The target was a protein serine/threonine phosphatase from the Bacillaceae, and the binder was a 119-residue nanobody. The site on the phosphatase spanned a helical face rich in charged side chains, the strands beside it and a few loop residues. Nothing was tested at the bench: all structures and effects on binding here are model predictions.

Target sequence: MIERTAFLTDVGQVRTHNEDNGGIFTTDAGVLAVVADGMGGHAAGDVASRLMIETLDEAWQQIEAPLPAAEVEAWLTAQFSAANQTILDYAKAHPDCEGMGTTAIAAVCTNDYITIAHVGDSRAYVYRTEGLMQQTNDHSLVAELVRSGQISAEEADHHPRRHVILRALGTDTDVDVDCFTLTTDGVLLLLLCSDGLSNKVTQLELQEALERARTSHLSDIAAALIARANERGGEDNISLALVRYEERENTGDSS

Starting nanobody: QVQLVESGGGLVQPGGSLRLSCAASGFTISKYALYWVRQAPGKGPEWLSHMFRSVDSVKYTDSVKGRFTISRDNAKNTLYLQMNSLKPDDTAVYYCVAHRLLPGPVEYWGQGTQVTVSS

Folding the sequences together gives this model.
Amino acid sequence: MIERTAFLTDVGQVRTHNEDNGGIFTTDAGVLAVVADGMGGHAAGDVASRLMIETLDEAWQQIEAPLPAAEVEAWLTAQFSAANQTILDYAKAHPDCEGMGTTAIAAVCTNDYITIAHVGDSRAYVYRTEGLMQQTNDHSLVAELVRSGQISAEEADHHPRRHVILRALGTDTDVDVDCFTLTTDGVLLLLLCSDGLSNKVTQLELQEALERARTSHLSDIAAALIARANERGGEDNISLALVRYEERENTGDSS
Amino acid sequence: QVQLVESGGGLVQPGGSLRLSCAASGFTISKYALYWVRQAPGKGPEWLSHMFRSVDSVKYTDSVKGRFTISRDNAKNTLYLQMNSLKPDDTAVYYCVAHRLLPGPVEYWGQGTQVTVSS
């Protein structure tokens, strides 16, 4: 059972504009959580990430009841494609938005499953009692170089082109969307975030924060994570969404 | 007969506060993304804040973050902007905007209300 949610976003310490967008959208069908990291000059990235959120929110409001996971996978993929076209069409009609794009990560969360779709290097993590696991593979140059064996994961962290992404919404007429479904068995928390968080806070530190998030106010945990990223430079916009699942009672000898 | 009507503007001293209201008629604001936009004399429009349907999805531009608060009352079909710690640079005409994409793109603008911050 989904017990609590939170979304926070911050401009950071260096950028003059926050081009991240996101939110948590609850209906009778479940919870939609979204984080999008916009890019483009003249705050055009804010427009791109905003259009991504509007596309998903408006479509989500039309889902009247819980769906099977396979239908949600098809739905998310279709909405990412629709958002991609909307961003492209907007850029054609607004020359000051030329070249704008966004990453996106979205999760449809129900009592039975979490369906995740993403394009770019925003991430999803799932915290279970066994530990925190990143569920997504970044669509970035350095992630591809690590996968192909050309550099180590440690070398990727300091690579001079570590900021290069290979997929974004709003850049090509076709977009390759990663979409998959997880069971909710043993899930304590889901974290979605933009790279402004994940570049500054280690997976071990995220795990420690999510352990505290089991019993603390989610907004306080989210604020502490943003504060940590800002203490470490805050070079990028910082956004995260948290979804906390209800923990089961210990039923040892009685069930 | 779609309409957005801003009110609550006026003259205020630096450090003061104002609360702007934007009453909607002819549509329900609960189905729209909502914005406050201002335009100072001789400047282009500045998009100050937006609000999707979730309260957690509110965002502000840096120039107003911490001083301004966007809110909505769906029962009254009204959007608000609480403006605190006002500065001379906040002098502008303030507009509310409602936007949606489905079933087709729609963007409604109010006529604007003047805010003047001067000693």

Numbering runs sequentially along each chain and follows no antibody scheme. At the outset, the nanobody's CDR1 and CDR3 met the target helix carrying Arg50, Glu54 and Glu58, while CDR2 reached from that helix across to Asn21 and Phe25. Each candidate was built on the best design so far, the working design, and compared with it.

The first candidate was p.Asp56Gly + p.Leu102Phe. Asp56, in CDR2, had no steady contact with the target, while Leu102, in CDR3, hydrogen-bonded through its backbone to target Glu58. The sequence containing both replacements was predicted to bind much more loosely. The model could not place it reliably, and either a more flexible CDR2 or a bulky ring near Glu58 could have been responsible.

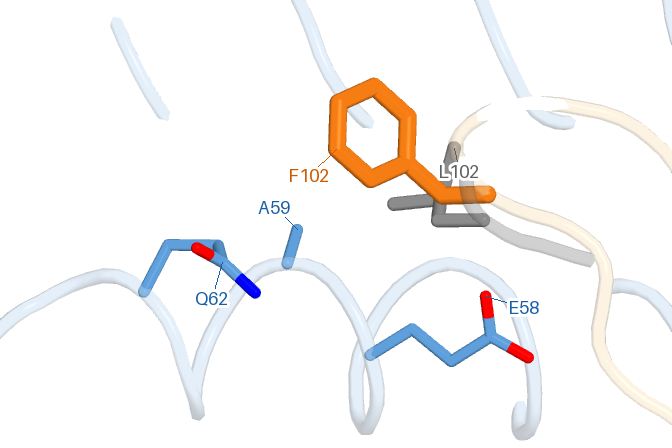
Position 102 in p.Leu102Phe beside target Glu58, Ala59 and Gln62, with the old side chain gray, the new one orange and target residues blue. Here and below, any dashes link polar atoms that lie close in one sampled model; the text follows the consensus of the predictions, so the two can differ.

Next came p.Ala33Ser + p.Arg53Ala. Ala33, in CDR1, rested against target Glu54, and Arg53, in CDR2, lay along target Asp57 and Gln61. Binding-wise, the variant was predicted to be improved, and it became the working design. Ser33 added a hydrogen bond to Glu54, Ala53 made a backbone hydrogen bond to Asp57, and the binder's Lys59 gained contact with Asn21. A small hydroxyl suits a nearby carboxylate, and removing the long arginine may have let CDR2 settle closer, though neither replacement was tried alone.

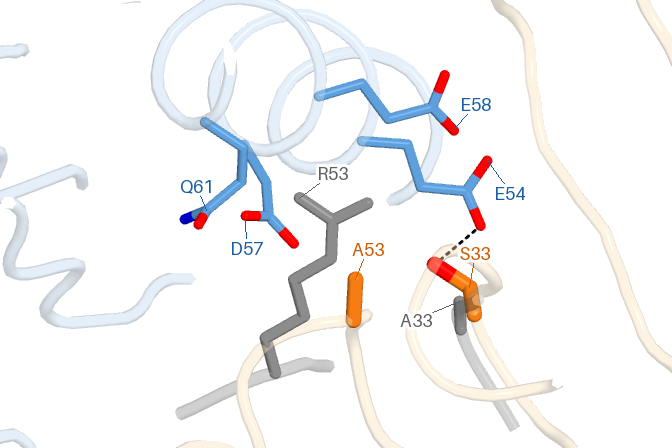
The p.Ala33Ser and p.Arg53Ala replacements with target Glu54, Asp57, Glu58 and Gln61.

In p.Phe52Trp + p.Leu101Trp, two hydrophobic residues grew larger. Phe52, in CDR2, sat among target Phe25, Arg50, Ile53 and Glu54. Leu101, in CDR3, touched target Glu54, Thr55 and Thr86 and made a backbone hydrogen bond to Glu58. In the predictions, the pair appeared to compromise binding severely, leaving no dependable complex. Tryptophan may have crowded the helix at position 101, but this pair could not establish that.

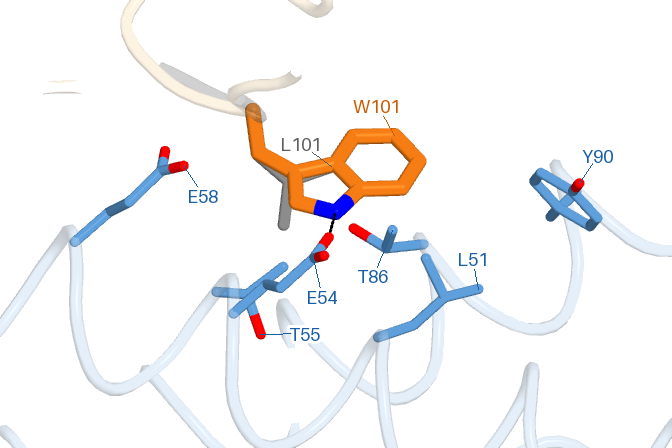
The p.Leu101Trp replacement near target Leu51, Glu54, Thr55, Glu58, Thr86 and Tyr90.

The candidate p.Phe52Leu exchanged that same ring, nestled between target Phe25 and the helix, for a branched aliphatic side chain. If I had to sum up its predicted effect, it would be "much worse". No convincing binding mode emerged. Leucine is hydrophobic too, so the site probably needed the size or flat face of an aromatic ring.

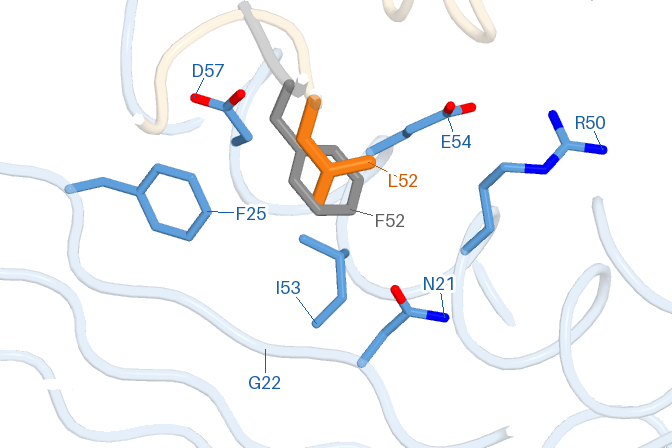
The p.Phe52Leu replacement among target Asn21, Phe25, Arg50, Ile53 and Glu54.

With p.Ser33Lys + p.Tyr35Ala, the changes fell in CDR1. Both old residues hydrogen-bonded to target Glu54, and Tyr35 also leaned on target Arg50. Compared with the working design, this binder showed a large loss of predicted affinity, and its position was uncertain. Lysine might seem a natural partner for glutamate, but it may have been too long here, while alanine removed both the tyrosine's ring and its hydroxyl.

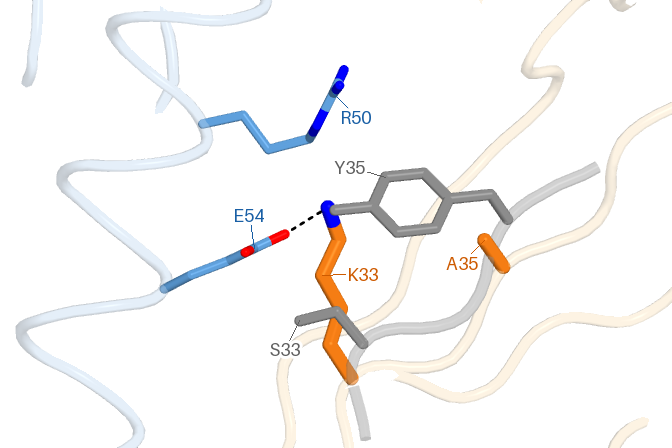
The p.Ser33Lys and p.Tyr35Ala replacements facing target Arg50 and Glu54.

Then p.Asp56Gly was tried alone, removing a CDR2 side chain that had no lasting hold on the target. The resulting sequence was predicted to bind far more loosely, with no trustworthy placement. Contacts did not explain this, though the aspartate may have supported the loop's shape. This replacement could therefore have accounted for the first candidate's result, leaving p.Leu102Phe unjudged.

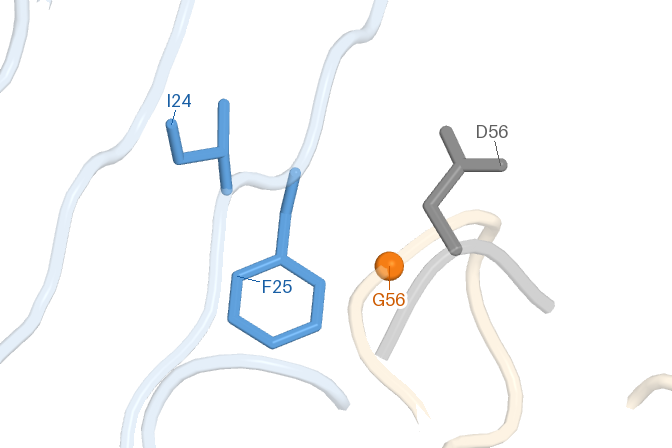
The p.Asp56Gly replacement near target Ile24 and Phe25.

The pair p.Phe52Asp + p.Ala53Gly altered the ring lying against target Phe25 and Ile53, along with its neighbor, whose backbone bonded to target Asp57. Predicted binding was badly impaired, and the model settled on no clear arrangement. A carboxylate is a poor substitute in a partly hydrophobic site next to target Glu54, and glycine may have loosened the loop further.

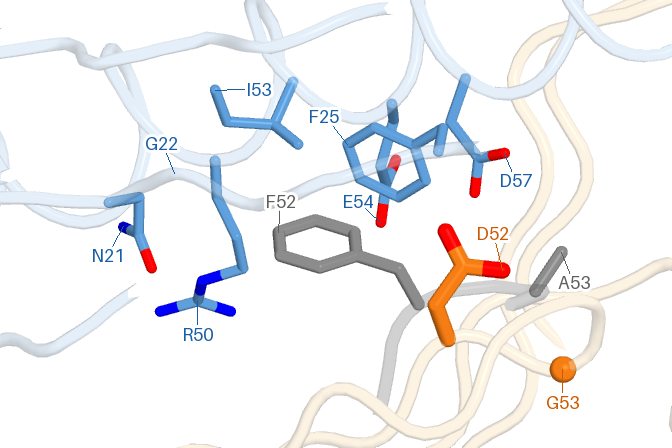
The p.Phe52Asp + p.Ala53Gly variant laid onto the earlier design's pose, with target Phe25, Arg50, Ile53, Glu54 and Asp57.

Another CDR2 pair was p.Ala53Arg + p.Ser57Gly. The binder's Ala53 had its backbone bond to target Asp57, and its Ser57 hydrogen-bonded to the backbone of target Gly22. By the model's account, the pair appeared to compromise binding heavily, and no reliable complex formed. Arginine had been accommodated in the starting design, so suspicion fell more on losing the serine's hold on the strand, though the two effects were not separated.

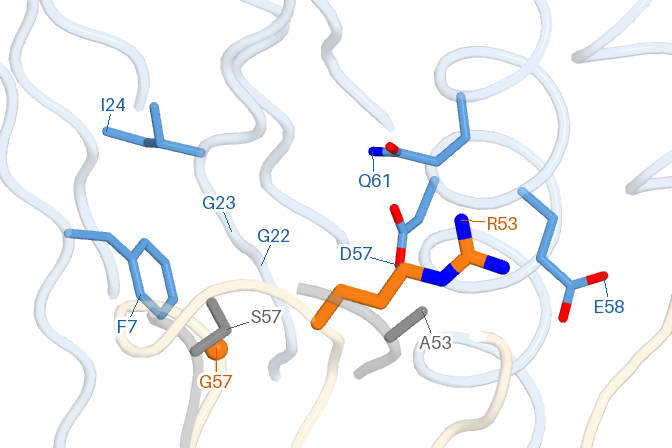
The p.Ala53Arg and p.Ser57Gly replacements near target Gly22, Gly23, Ile24, Asp57 and Gln61.

The next candidate was p.Phe52Trp + p.Leu102Asn. Phe52 still lay between target Phe25 and the helix, and Leu102 both touched target Glu58 and bonded to it through the backbone. In a word, the prediction was "better", and this became the working design. Trp52 kept the phenylalanine's contacts, reached Asn21 and hydrogen-bonded to the Gly22 backbone, as its ring NH allows. Asn102 added a hydrogen bond to Glu58, while the binder's His50 and Lys59 each gave up an interaction with Asn21. Either replacement could have driven the gain, but tryptophan evidently fitted at 52, which pointed to p.Leu101Trp as the earlier problem.

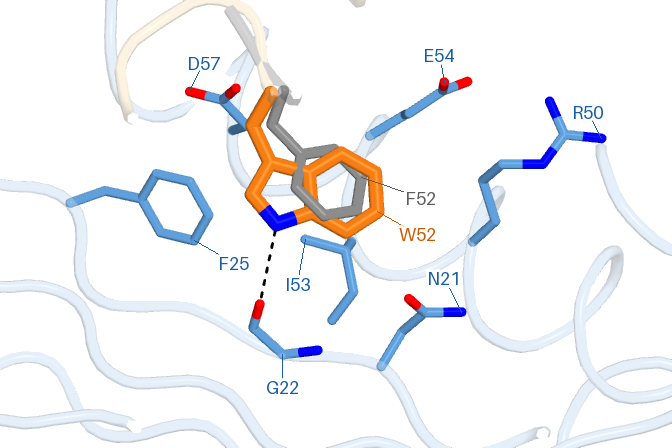
The p.Phe52Trp replacement among target Asn21, Gly22, Phe25, Arg50, Ile53 and Glu54.

On this new background, p.Asp56Gly was tried again, with the aspartate still lacking a steady partner on the target. Relative to the working design, the binder showed a steep drop in computed affinity. This time it could be placed, and Gly56 just grazed target Ile24. The binder's Ser54 shifted from Gln61 to Phe25, Val55 lost Phe25, Lys59 traded Thr9 for Asn21, and Lys65 gained a bond to the Thr9 backbone. Such rearrangement fitted the idea that Asp56 helped organize CDR2.

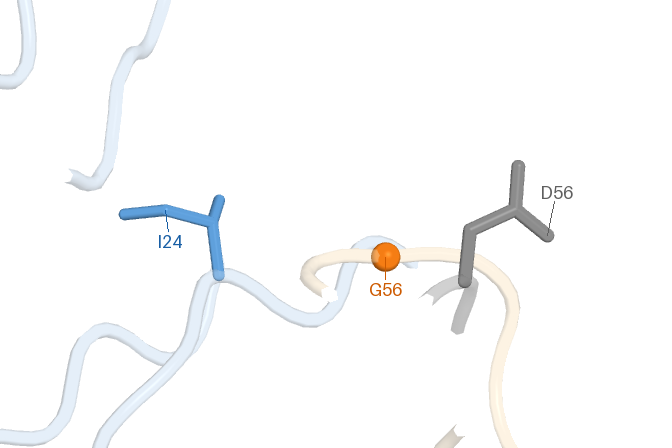
The p.Asp56Gly replacement near target Ile24, with the old binder laid onto the new pose.

In p.Ser54Arg + p.Arg100Lys, the CDR2 serine had hydrogen-bonded to target Asp57 and Gln61, while the CDR3 arginine only brushed target Glu58. The sequence containing them was expected to bind much more loosely and had no well-defined position. The likelier cause was swapping a compact hydrogen-bonding residue for a long one, although the conservative change at 100 could not be cleared.

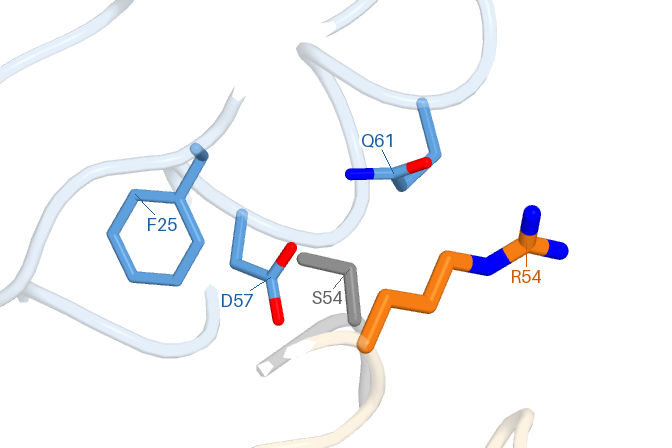
The p.Ser54Arg replacement beside target Phe25, Asp57 and Gln61.

The single replacement p.Trp52Leu took away the ring that spanned target Asn21, Phe25, Arg50, Ile53 and Glu54 and bonded to the Gly22 backbone. For modelled binding, the variant was greatly impaired, with no credible docking. Leucine had now fallen short of both aromatics, probably because it could not fill the space between strand and helix.

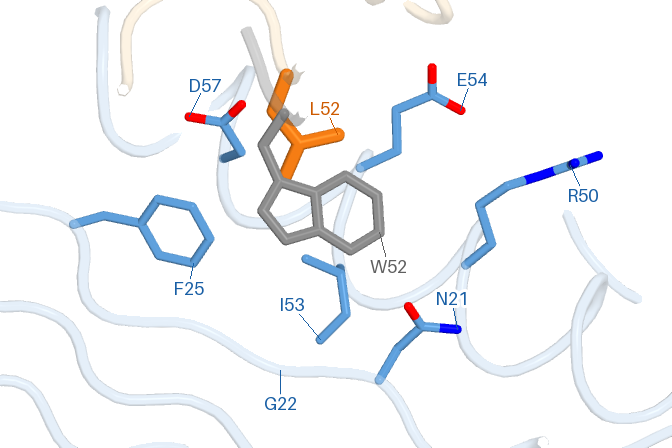
The p.Trp52Leu replacement among target Asn21, Gly22, Phe25, Arg50, Ile53 and Glu54.

In CDR3, p.His99Lys + p.Arg100Lys replaced a histidine hydrogen-bonded to target Glu54 and the arginine at the edge of target Glu58. According to the predictions, the pair appeared to weaken binding sharply, and the complex was left unresolved. A flexible lysine may not have reproduced the histidine's geometry, but p.Arg100Lys was again a possible contributor.

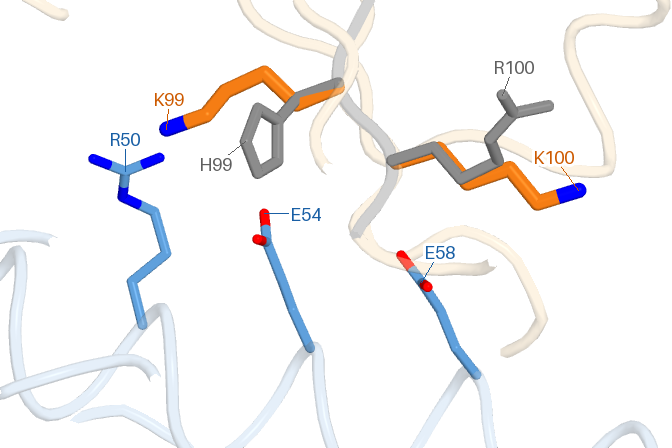
The p.His99Lys + p.Arg100Lys variant laid onto the earlier design's pose, with target Arg50, Glu54 and Glu58.

The candidate p.Ser54Lys + p.Val58Thr changed the serine bonded to target Asp57 and Gln61, plus a CDR2 valine without regular target contact. Summed up briefly, the forecast was "far worse". The model found no secure fit. Both long, basic replacements at 54 had now accompanied large predicted losses, suggesting that a close fit mattered more than opposite charge, though neither was tested alone.

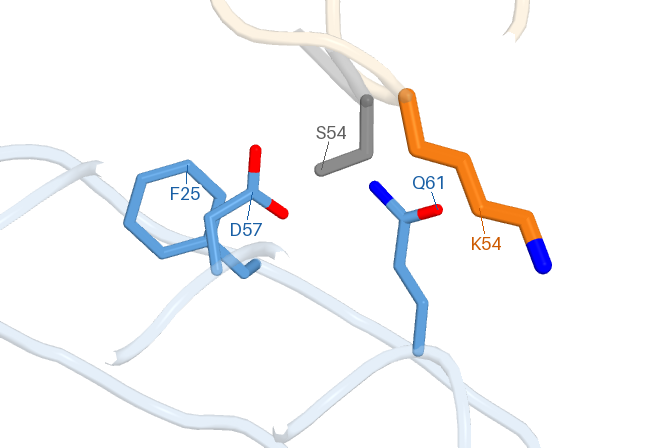
The p.Ser54Lys replacement beside target Phe25, Asp57 and Gln61.

Then p.Val55Gly removed a CDR2 side chain that rested on target Phe25. Against the working design, this binder showed a large gain in predicted affinity, and it was carried forward. Gly55 only skimmed target Ile24, but the binder's Ser57 gained a hydrogen bond to the Ile24 backbone, and Lys65 gained one to the Thr9 backbone. Glycine may have allowed a turn that valine resisted, letting the loop lie against the strand.

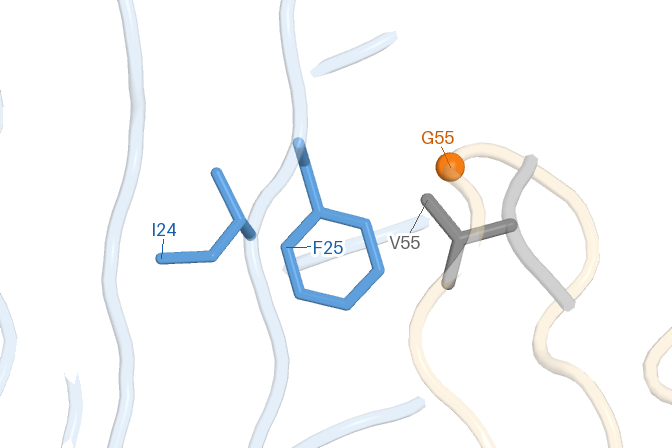
The p.Val55Gly replacement near target Ile24 and Phe25.

That candidate was the best overall, combining p.Ala33Ser + p.Phe52Trp + p.Arg53Ala + p.Val55Gly + p.Leu102Asn. It was predicted to bind far better than the starting nanobody, with a confidently modelled interface.

Final nanobody: QVQLVESGGGLVQPGGSLRLSCAASGFTISKYSLYWVRQAPGKGPEWLSHMWASGDSVKYTDSVKGRFTISRDNAKNTLYLQMNSLKPDDTAVYYCVAHRLNPGPVEYWGQGTQVTVSS

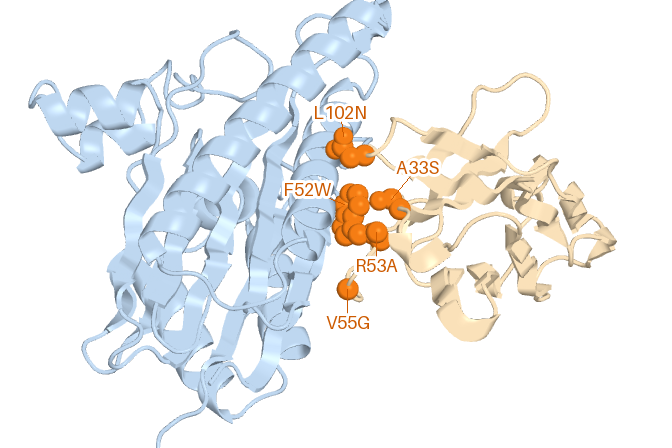
The whole final complex, with the target pale blue, the binder pale orange and side chains that differ from the start shown as orange spheres.

For this target, the predictions favored a large aromatic at binder position 52, between target Phe25 and the helix, with tryptophan also reaching the Gly22 backbone. Around it they favored small residues: Ala53 and Ser54 at target Asp57, glycine at 55, and Ser57 bonding to the strand. Target Glu54 was met by hydrogen bonds from Ser33, Tyr35 and His99, and Glu58 by the backbones of Leu101 and Asn102. The binder's Lys59 and Lys65, never varied, formed salt bridges with target Asp46 and Asp10, respectively.

The clearest things to avoid were leucine at 52 and glycine at 56, even though Asp56 had no steady target contact. Evidence from paired replacements also argued against aspartate at 52, tryptophan at 101, stripping Tyr35 or Ser57, and long basic side chains at 33, 54 or 99. On this acidic helix, the predictions favored well-placed hydrogen bonds over added positive charge.